Single Replacements in a Minibinder Against Ribonuclease T1

The target is ribonuclease T1 from Pleosporales.

Target sequence: MRFFAMTALLGLSVSALPTVENSVVARSASPEAIAEAVAESARLYARGKDIKYASMPSSNAACPATARYGAHTYTDNQIKVAFLGGAGLTAEGKQLGTNAYPHKYNSNQVLPNGCGSETQEFPILFDNDLYTGGSVQEVPDRVLYEAKDKGKNLLIKYCGVIRHGDGRDFVNCP

Starting minibinder sequence: QRYREALRAIRRLVRRVGRRSPEKRRALRRYLRSLRSVRPYFPSPASAYEFFLIMARSLEKLYGRQ

In silico complex, binder last:
């Protein structure tokens, strides 16, 4: 019916329920939603943007053990690699891999450092390398940053590291 | 001192890649500019050097393919 453009607005549209929070699969990266996000990003960032940083990672992040992955502490430098690498791709309007990272973080969970709806997620790897577009089936962790378009500049704010939990939830890595 | 060596590695990558791709050159120059701006956020020269070495290796992997 014609309402899908309206109804989906309020919380993602799998069941046409605007208030479903953090378990709705339709708010995740379907192929169609990924393709649309990639196309919009390419139009917006066709010539890239200079970056200004509102905040930076300044401490380690300790991700708790889950059923599939042991506890892991990312060093400040590892977090900076993922953060600055992802932010640079956002500023160029580029995405990597079949899941098109970086892309919008689509969860209603409370974010570290008070970040909001313009938050991006990008994979952070257990080793000291940048994610370059491979499979993320064995990559449970994401760095989060808010990216606000200020015309000539992109304003980037570090938001923390999160891990896919055992269910559908994310857990913070404090 | 060693921090400058890591930045030189990134500059060499910019020149090498830029001869073949103006688009990649612009992207890498933007990265380099951004990376230079974050130096004050490192608690020591050693941590900055480590970070810039890792980033140089990663950017080579991402952009250095022919």
């Amino acid at each position: 019916m014609r309402f899908f453009a309206m109804t989906a607005l309020l919380g993602l549209s799998v069941s046409a329920l605007p208030t479903v929070e953090n378990s709705v699969v339709a708010r995740s990266a379907s192929p169609e939603a990924i393709a649309e996000a990639v196309a919009e990003s390419a139009r917006l960032y066709a010539r890239g943007k200079d970056i200004k940083y509102a905040s930076m990672p300044s401490s380690n992040a300790a991700c708790p053990a889950t059923a599939r992955y042991g506890a892991h502490t990312y060093t400040d430098n590892q977090i900076k690699v993922a953060f600055l690498g992802g932010a640079g791709l956002t500023a160029e309007g580029k995405q990597l891999g079949t899941n098109a990272y970086p892309h919008k973080y689509n969860s209603n969970q409370v974010l570290p450092n008070g970040c909001g709806s313009e938050t991006q997620e990008f994979p952070i790897l257990f080793d000291n390398d940048l994610y370059t577009g491979g499979s993320v089936q064995e990559v449970p962790d994401r760095v989060l940053y808010e990216a606000k378009d200020k015309g000539k500049n992109l304003l980037i704010k570090y938001c923390g590291v999160i891990r896919h939990g055992d269910g559908r939830d994310f857990v913070n890595c404090p | 001192q060693r921090y400058r060596e890591a930045l030189r590695a990134i500059r060499r990558l910019v020149r090498r890649v830029g001869r073949r791709s103006p688009e990649k050159r612009r992207a890498l120059r933007r990265y380099l500019r951004s990376l230079r701006s974050v130096r004050p956020y490192f608690p020591s020269p050693a941590s900055a050097y480590e970070f810039f070495l890792i980033m140089a290796r990663s950017l080579e992997k991402l952009y250095g393919r022919q």

Everything reported here, from the structures to the effects on binding, was computed; no laboratory measurement was made.

1. The first candidate carried the replacement I54T, in helix 3 of the binder. The predicted effect was positive, a plain gain over the starting design, and I54T was carried forward. Ile54 had packed against Val81 and Asn128 of the target. Thr54 kept the contact with Val81 and formed a hydrogen bond to Asn128. A likely reason is that threonine, which has both a methyl and a hydroxyl group, suited a spot where an apolar and a polar target residue lie side by side. The change had a cost elsewhere, since the binder's Glu50 lost its hydrogen bond to the target's Asn77, but the balance was still favorable.

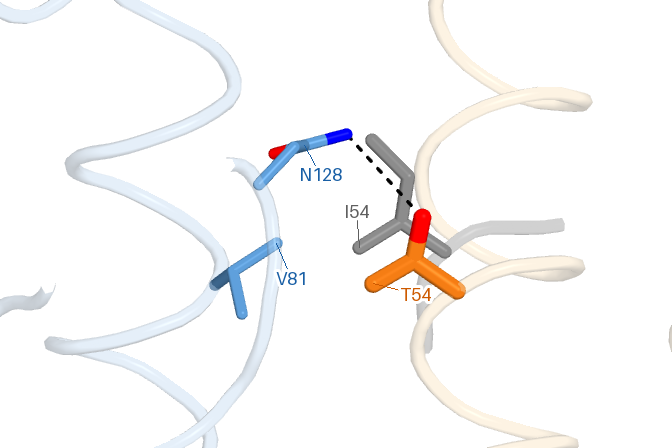
Close-up of I54T, with the old side chain in gray, the new one in orange and the target's Val81 and Asn128 in blue. The close-ups each come from a single predicted structure, whose polar contacts are dashed; the text follows the consensus of the predictions, so the two can differ.

2. The next candidate added L59F, also in helix 3, to the best design so far. It scored below that design, a plain predicted loss, and the replacement was dropped. Leu59 had made no steady contact with the target, and Phe59 made none either. The contacts therefore do not explain the result. All that can be said is that a larger, aromatic side chain brought no new interaction with the target in return for its size.

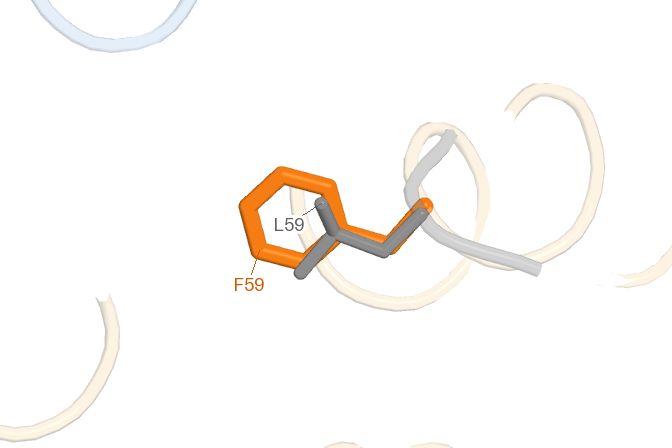
Close-up of L59F, where no target residue is close enough to be drawn.

3. Helix 2 was the site of the third candidate, Y31I. Predicted affinity was much lower than for the best design so far, which stayed as it was. The side chain of Tyr31 had made a hydrogen bond to the backbone of the target's Leu84 and had packed against Gly88. Ile31 made no steady contact at all. The binder's neighboring Arg30 also lost a hydrogen bond to the backbone of the target's Arg47. The probable cause is the loss of the tyrosine's hydroxyl group and aromatic ring together: isoleucine is apolar and cannot make a side-chain hydrogen bond.

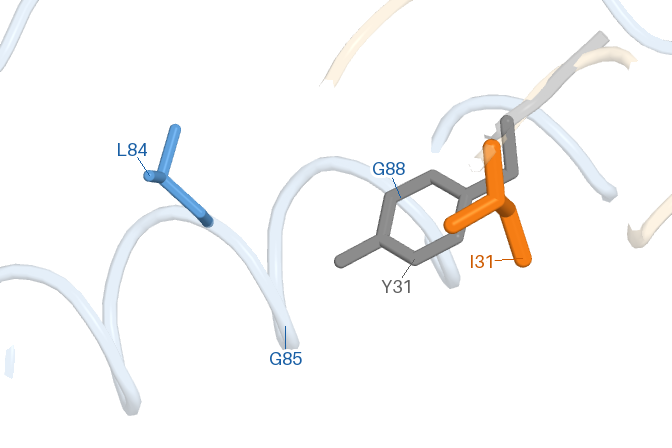
Close-up of Y31I, with the target's Leu84, Gly85 and Gly88.

4. S47D, near the start of helix 3, came next. This replacement is expected to hurt: the candidate scored plainly below the best design so far and was not kept. Ser47 had made a hydrogen bond to the target's Asn77 through its backbone, not its side chain, and Asp47 kept that bond. Elsewhere the binder's Lys61 even gained a salt bridge with the target's Asp129. On contacts alone the candidate looks no poorer, so the loss remains unexplained by them. It is a useful warning that an added salt bridge does not guarantee a better prediction.

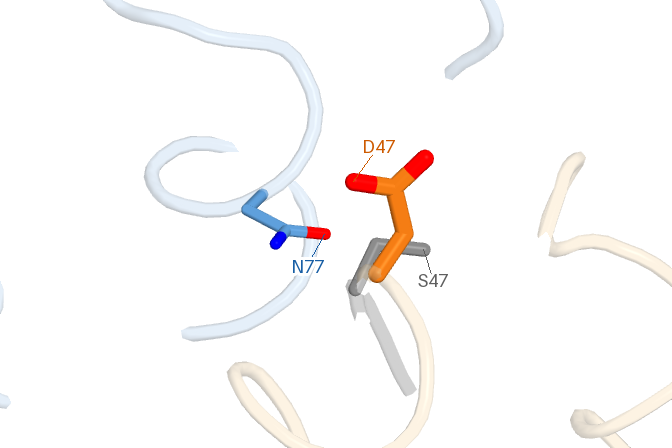
Close-up of S47D, with the target's Asn77.

5. The fifth candidate introduced S58G in helix 3. It brought a plain predicted gain over the best design so far and took its place, so that the design now carried I54T/S58G. At the site itself, contact became thinner: Ser58 had packed against the target's Leu130, whereas Gly58 only grazed Leu130 and Thr132. Meanwhile the binder's Glu50 recovered its hydrogen bond to the target's Asn77. That recovered bond may account for part of the gain, though the contacts do not settle the matter. What the result does suggest is that the serine side chain was not needed here.

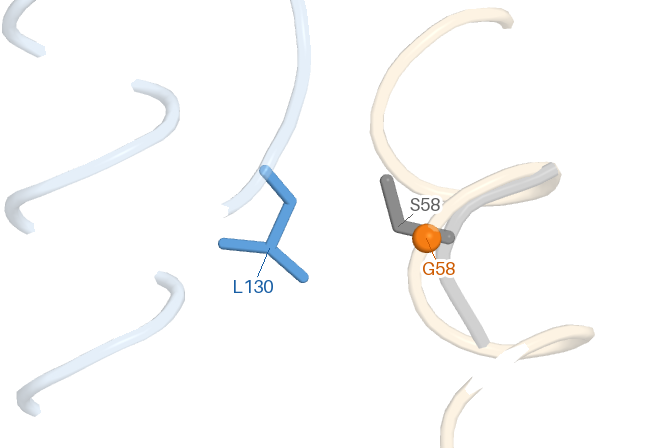
Close-up of S58G, with the target's Leu130.

6. Attention then moved to the middle of helix 3, with F51Y. The predicted effect was strongly negative, and the best design so far was retained. Phe51 had packed against the target's Lys80, Val81 and Leu84, and Tyr51 touched the same three residues. The binder as a whole, however, settled into a shifted position. Its Arg57 gained a salt bridge with the target's Asp129, while its Glu50 lost the hydrogen bond to Asn77. The two side chains differ only by a hydroxyl group, so a plausible reading is that this extra polar group was poorly accommodated beside the apolar Val81 and Leu84.

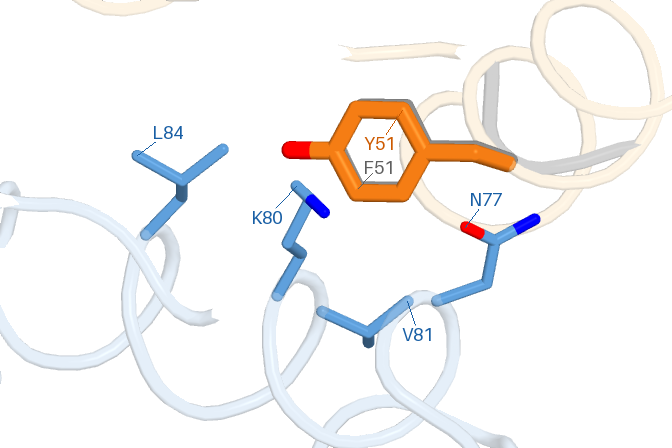
Close-up of F51Y, with the old binder laid onto the new pose and the target's Asn77, Lys80, Val81 and Leu84.

7. The same position was changed again in the next candidate, this time by F51R. A large predicted loss followed, and the replacement was not carried forward. The model could no longer place the binder on the target with confidence, so there are no new contacts worth interpreting. Phe51 had offered an apolar surface to Lys80, Val81 and Leu84. Arginine brought a positive charge to a site next to the target's lysine, which also carries one, and repulsion between them probably contributed.

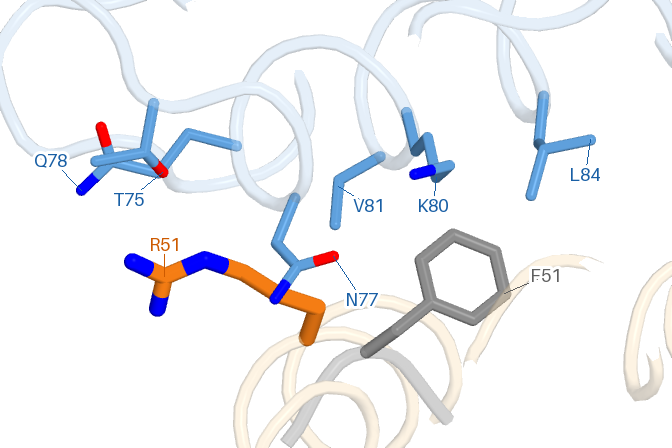
Close-up of F51R, with the target's Thr75, Asn77, Gln78, Lys80, Val81 and Leu84.

8. In helix 2, the eighth candidate tested R30W. Its score fell far below that of the best design so far, which did not change. Arg30 had packed against the target's Gly48 and Lys49 and had formed a salt bridge with Glu92. Trp30 turned to other partners, packing against Ile51, Gly88 and Ala91, and the binder's Arg57 gained a salt bridge with the target's Asp129. These new contacts evidently did not compensate in the prediction. The likeliest reason is charge: tryptophan has none, so the attraction to the acidic Glu92 was gone.

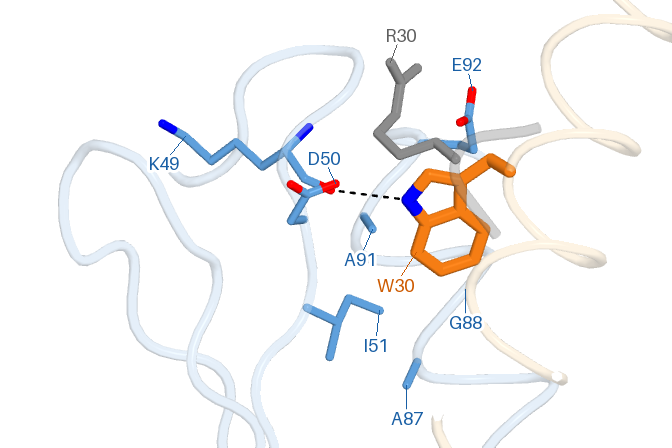
Close-up of R30W, with the target's Lys49, Asp50, Ile51, Ala87, Gly88, Ala91 and Glu92.

9. V38Y, toward the end of helix 2, was the replacement in the ninth candidate. It is expected to hurt binding badly, and the best design so far stood. Val38 had packed against the target's Tyr53, Met56 and Leu84. Tyr38 kept Met56 and Leu84, gave up Tyr53, and reached Lys80 and Phe83 instead. Other binder residues gained contacts too, with Glu50 packing against Asn77 and Thr54 both packing against and hydrogen bonding to Asn128. More contacts thus accompanied a much poorer prediction. Perhaps the tyrosine was simply too large for a place that valine had filled compactly.

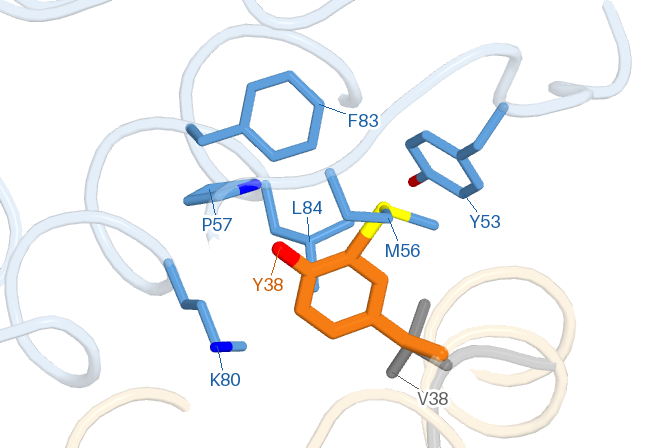
Close-up of V38Y, with the target's Tyr53, Met56, Pro57, Lys80, Phe83 and Leu84.

10. Candidate ten replaced a leucine in helix 2 with asparagine, L35N. The outcome was a large predicted loss, and the leucine was kept. Leu35 had only brushed the target's Leu84, and Asn35 did not steadily touch the target at all. So slight a contact can hardly explain so large an effect. One possibility is that the apolar leucine mattered mainly for packing within the binder itself, where a polar amide would be a poor substitute, but the contacts with the target cannot show this.

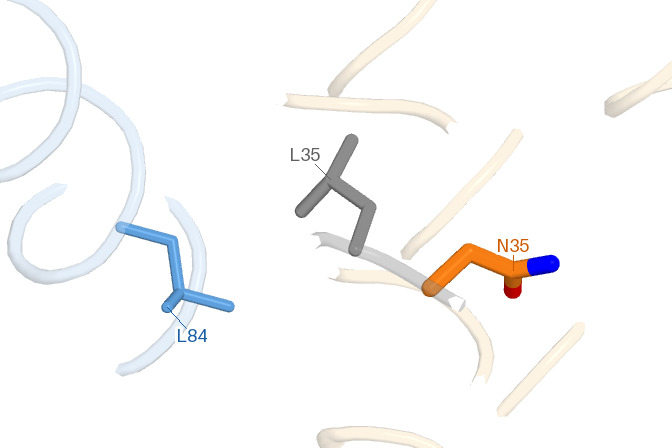
Close-up of L35N, with the target's Leu84.

11. Position 59 in helix 3 was revisited with L59R. Predicted affinity was far lower than for the best design so far, and the replacement was rejected. In that design Leu59 lightly touched the target's Leu130. With Arg59 the model gave no trustworthy placement of the binder, so the new side chain's contacts cannot be read. Exchanging an apolar side chain for a long, charged one beside an apolar target residue is a reasonable suspect.

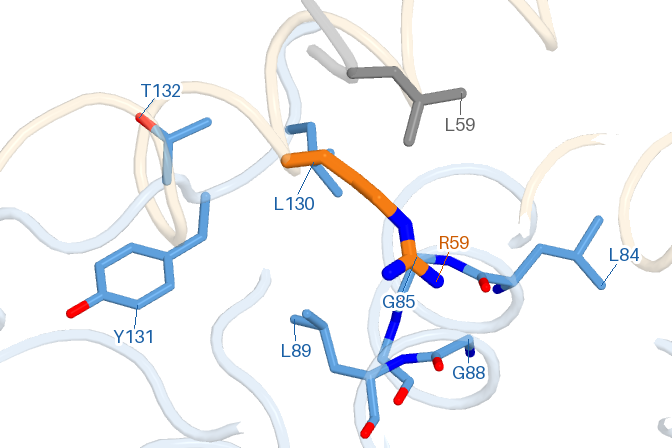
Close-up of L59R, with the variant laid onto the earlier design's pose and the target's Leu84, Gly85, Gly86, Gly88, Leu89, Leu130, Tyr131 and Thr132.

12. Near the end of helix 3, the next candidate carried L62S. The predicted effect was negative, and by a wide margin, so Leu62 remained in the best design so far. That leucine had packed against the target's Leu96 and Thr132. Ser62 still lay near both but made only marginal contact with them. Here contacts and outcome agree: serine is smaller and more polar, and it probably could not replace the apolar surface that leucine had offered.

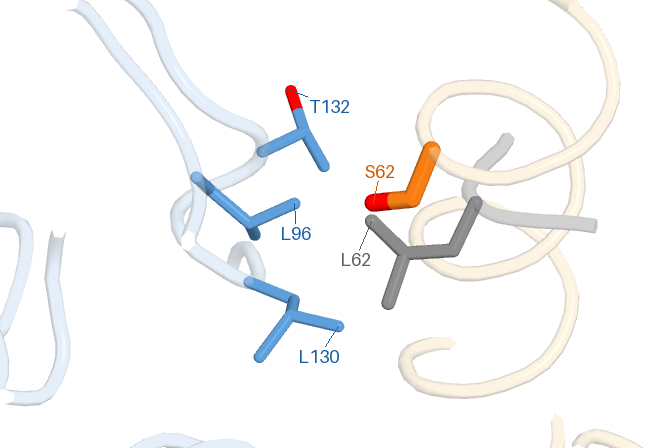
Close-up of L62S, with the target's Leu96, Leu130 and Thr132.

13. S47V returned to the start of helix 3. The candidate scored about level with the best design so far, with no clear gain or loss, and the serine was kept. The backbone hydrogen bond from position 47 to the target's Asn77 survived the replacement, as a bond that does not involve the side chain can. Changes elsewhere ran in both directions. The binder's Arg26 gained packing and a hydrogen bond to the backbone of the target's Arg47, and Ser34 packed against Tyr53. Against this, Val38 lost its packing on Tyr53, and Glu50 lost its hydrogen bond to Asn77. These shifts may roughly have cancelled out.

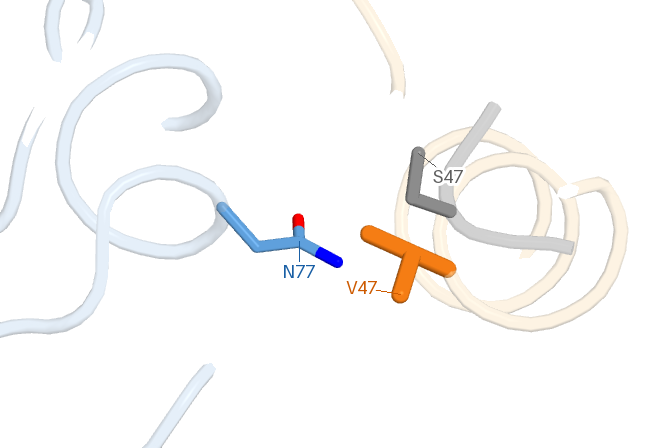
Close-up of S47V, with the target's Asn77.

14. S47D was then tried a second time, now on the design carrying I54T/S58G. Again there was a plain predicted loss, and again the replacement was left out. The backbone hydrogen bond to Asn77 persisted. Thr54 gained packing and a hydrogen bond with the target's Asn128, and Arg57 gained a salt bridge with Asp129, so the contacts once more fail to explain the result. Comparison with S47V helps a little. Valine also lacks the serine's hydroxyl group, yet it left the score about level, so the aspartate's negative charge is the more likely culprit.

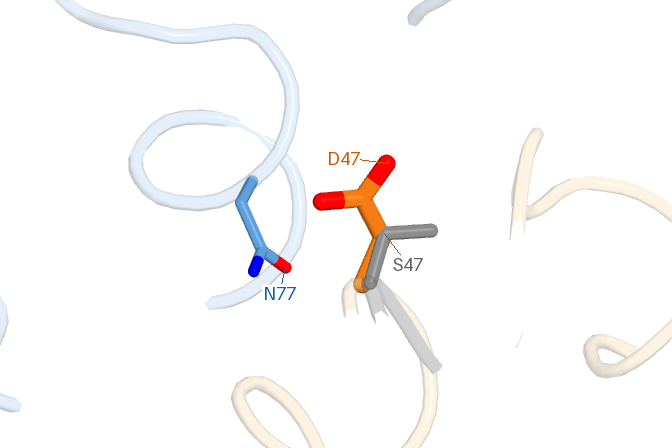
Close-up of S47D in the later design, with the target's Asn77.

15. The fifteenth candidate placed valine at position 51 in helix 3, F51V. It scored above the best design so far, a plain predicted gain, and became the new reference. Phe51 had packed against the target's Lys80, Val81 and Leu84. Val51 kept the first two, let go of Leu84 and packed against Asn77. Around it, Ser47 gained a hydrogen bond to Asn77, Glu50 packed against the same residue, and Arg30 packed against Ile51. A smaller side chain that was still apolar seems to have suited this site, perhaps by leaving more room for the binder's neighbors to approach Asn77.

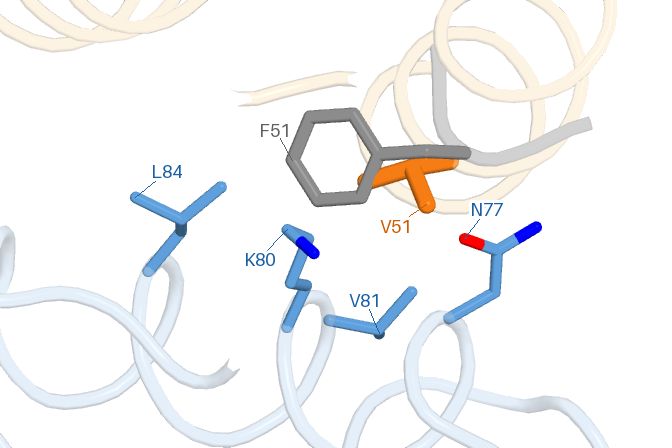
Close-up of F51V, with the target's Asn77, Lys80, Val81 and Leu84.

16. L59F was also tried again, on the design now carrying I54T/S58G/F51V. The predicted loss was large, and Leu59 was retained. This time the phenylalanine did reach the target, packing against Leu130, which leucine had only skimmed. On helix 2, however, Arg30 lost its hydrogen bond to the backbone of Lys49 and its packing on Ile51, though it gained packing on Asp50. Tyr31 lost its hydrogen bond to the backbone of Gly85, while Ser34 packed against Ile51. The bulkier ring may have gained its own contact at the expense of those made by helix 2.

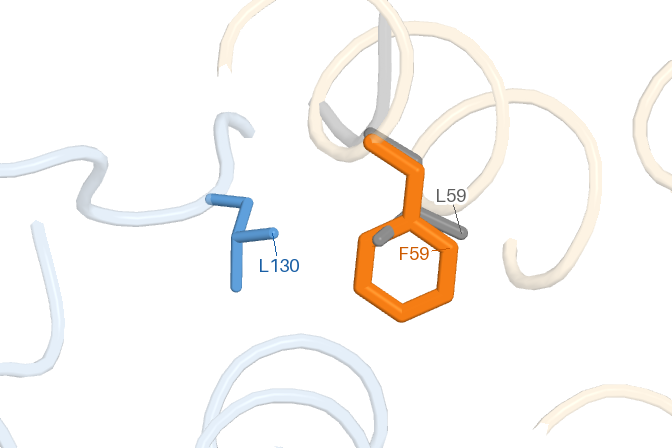
Close-up of L59F in the later design, with the target's Leu130.

The best design overall was therefore the one carrying I54T/S58G/F51V, predicted to be far better than the starting design.

Final design sequence: QRYREALRAIRRLVRRVGRRSPEKRRALRRYLRSLRSVRPYFPSPASAYEVFLTMARGLEKLYGRQ

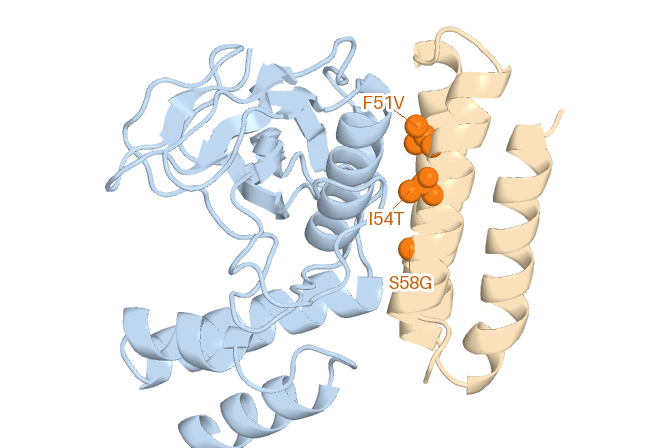
The whole final complex, with the target in pale blue, the binder in pale orange and the side chains that differ from the start as orange spheres.

What does this target want from a binder? The predictions favor two helices with different tasks. On helix 2, position 30 favored a positively charged arginine, which faced the target's acidic Glu92; uncharged tryptophan was much poorer there. Arg33, which was never varied, made a similar salt bridge with Asp50. Position 31 favored tyrosine, which combined packing on the target's glycines with hydrogen bonds to its backbone, and position 38 favored a compact valine over a bulky tyrosine.

On helix 3, the predictions favor a small apolar side chain at position 51, facing Lys80 and Val81: valine surpassed phenylalanine, while tyrosine and arginine fell far behind. Threonine did better than isoleucine at position 54, between Val81 and Asn128, and leucine was strongly preferred to serine at position 62, against Leu96 and Thr132. Glycine was preferred to serine at position 58, for reasons the contacts leave open.

Some positions mattered beyond their visible contacts. Leu35 and Leu59 hardly touched the target, yet every replacement tried there was predicted to hurt. At position 47, serine and valine were about equal, while aspartate was worse both times. The predictions thus advise against adding a negative charge at position 47, a positive one at positions 51 or 59, or extra bulk at positions 38 or 59. They also advise against judging a candidate by its number of contacts, since several gained contacts and still scored lower.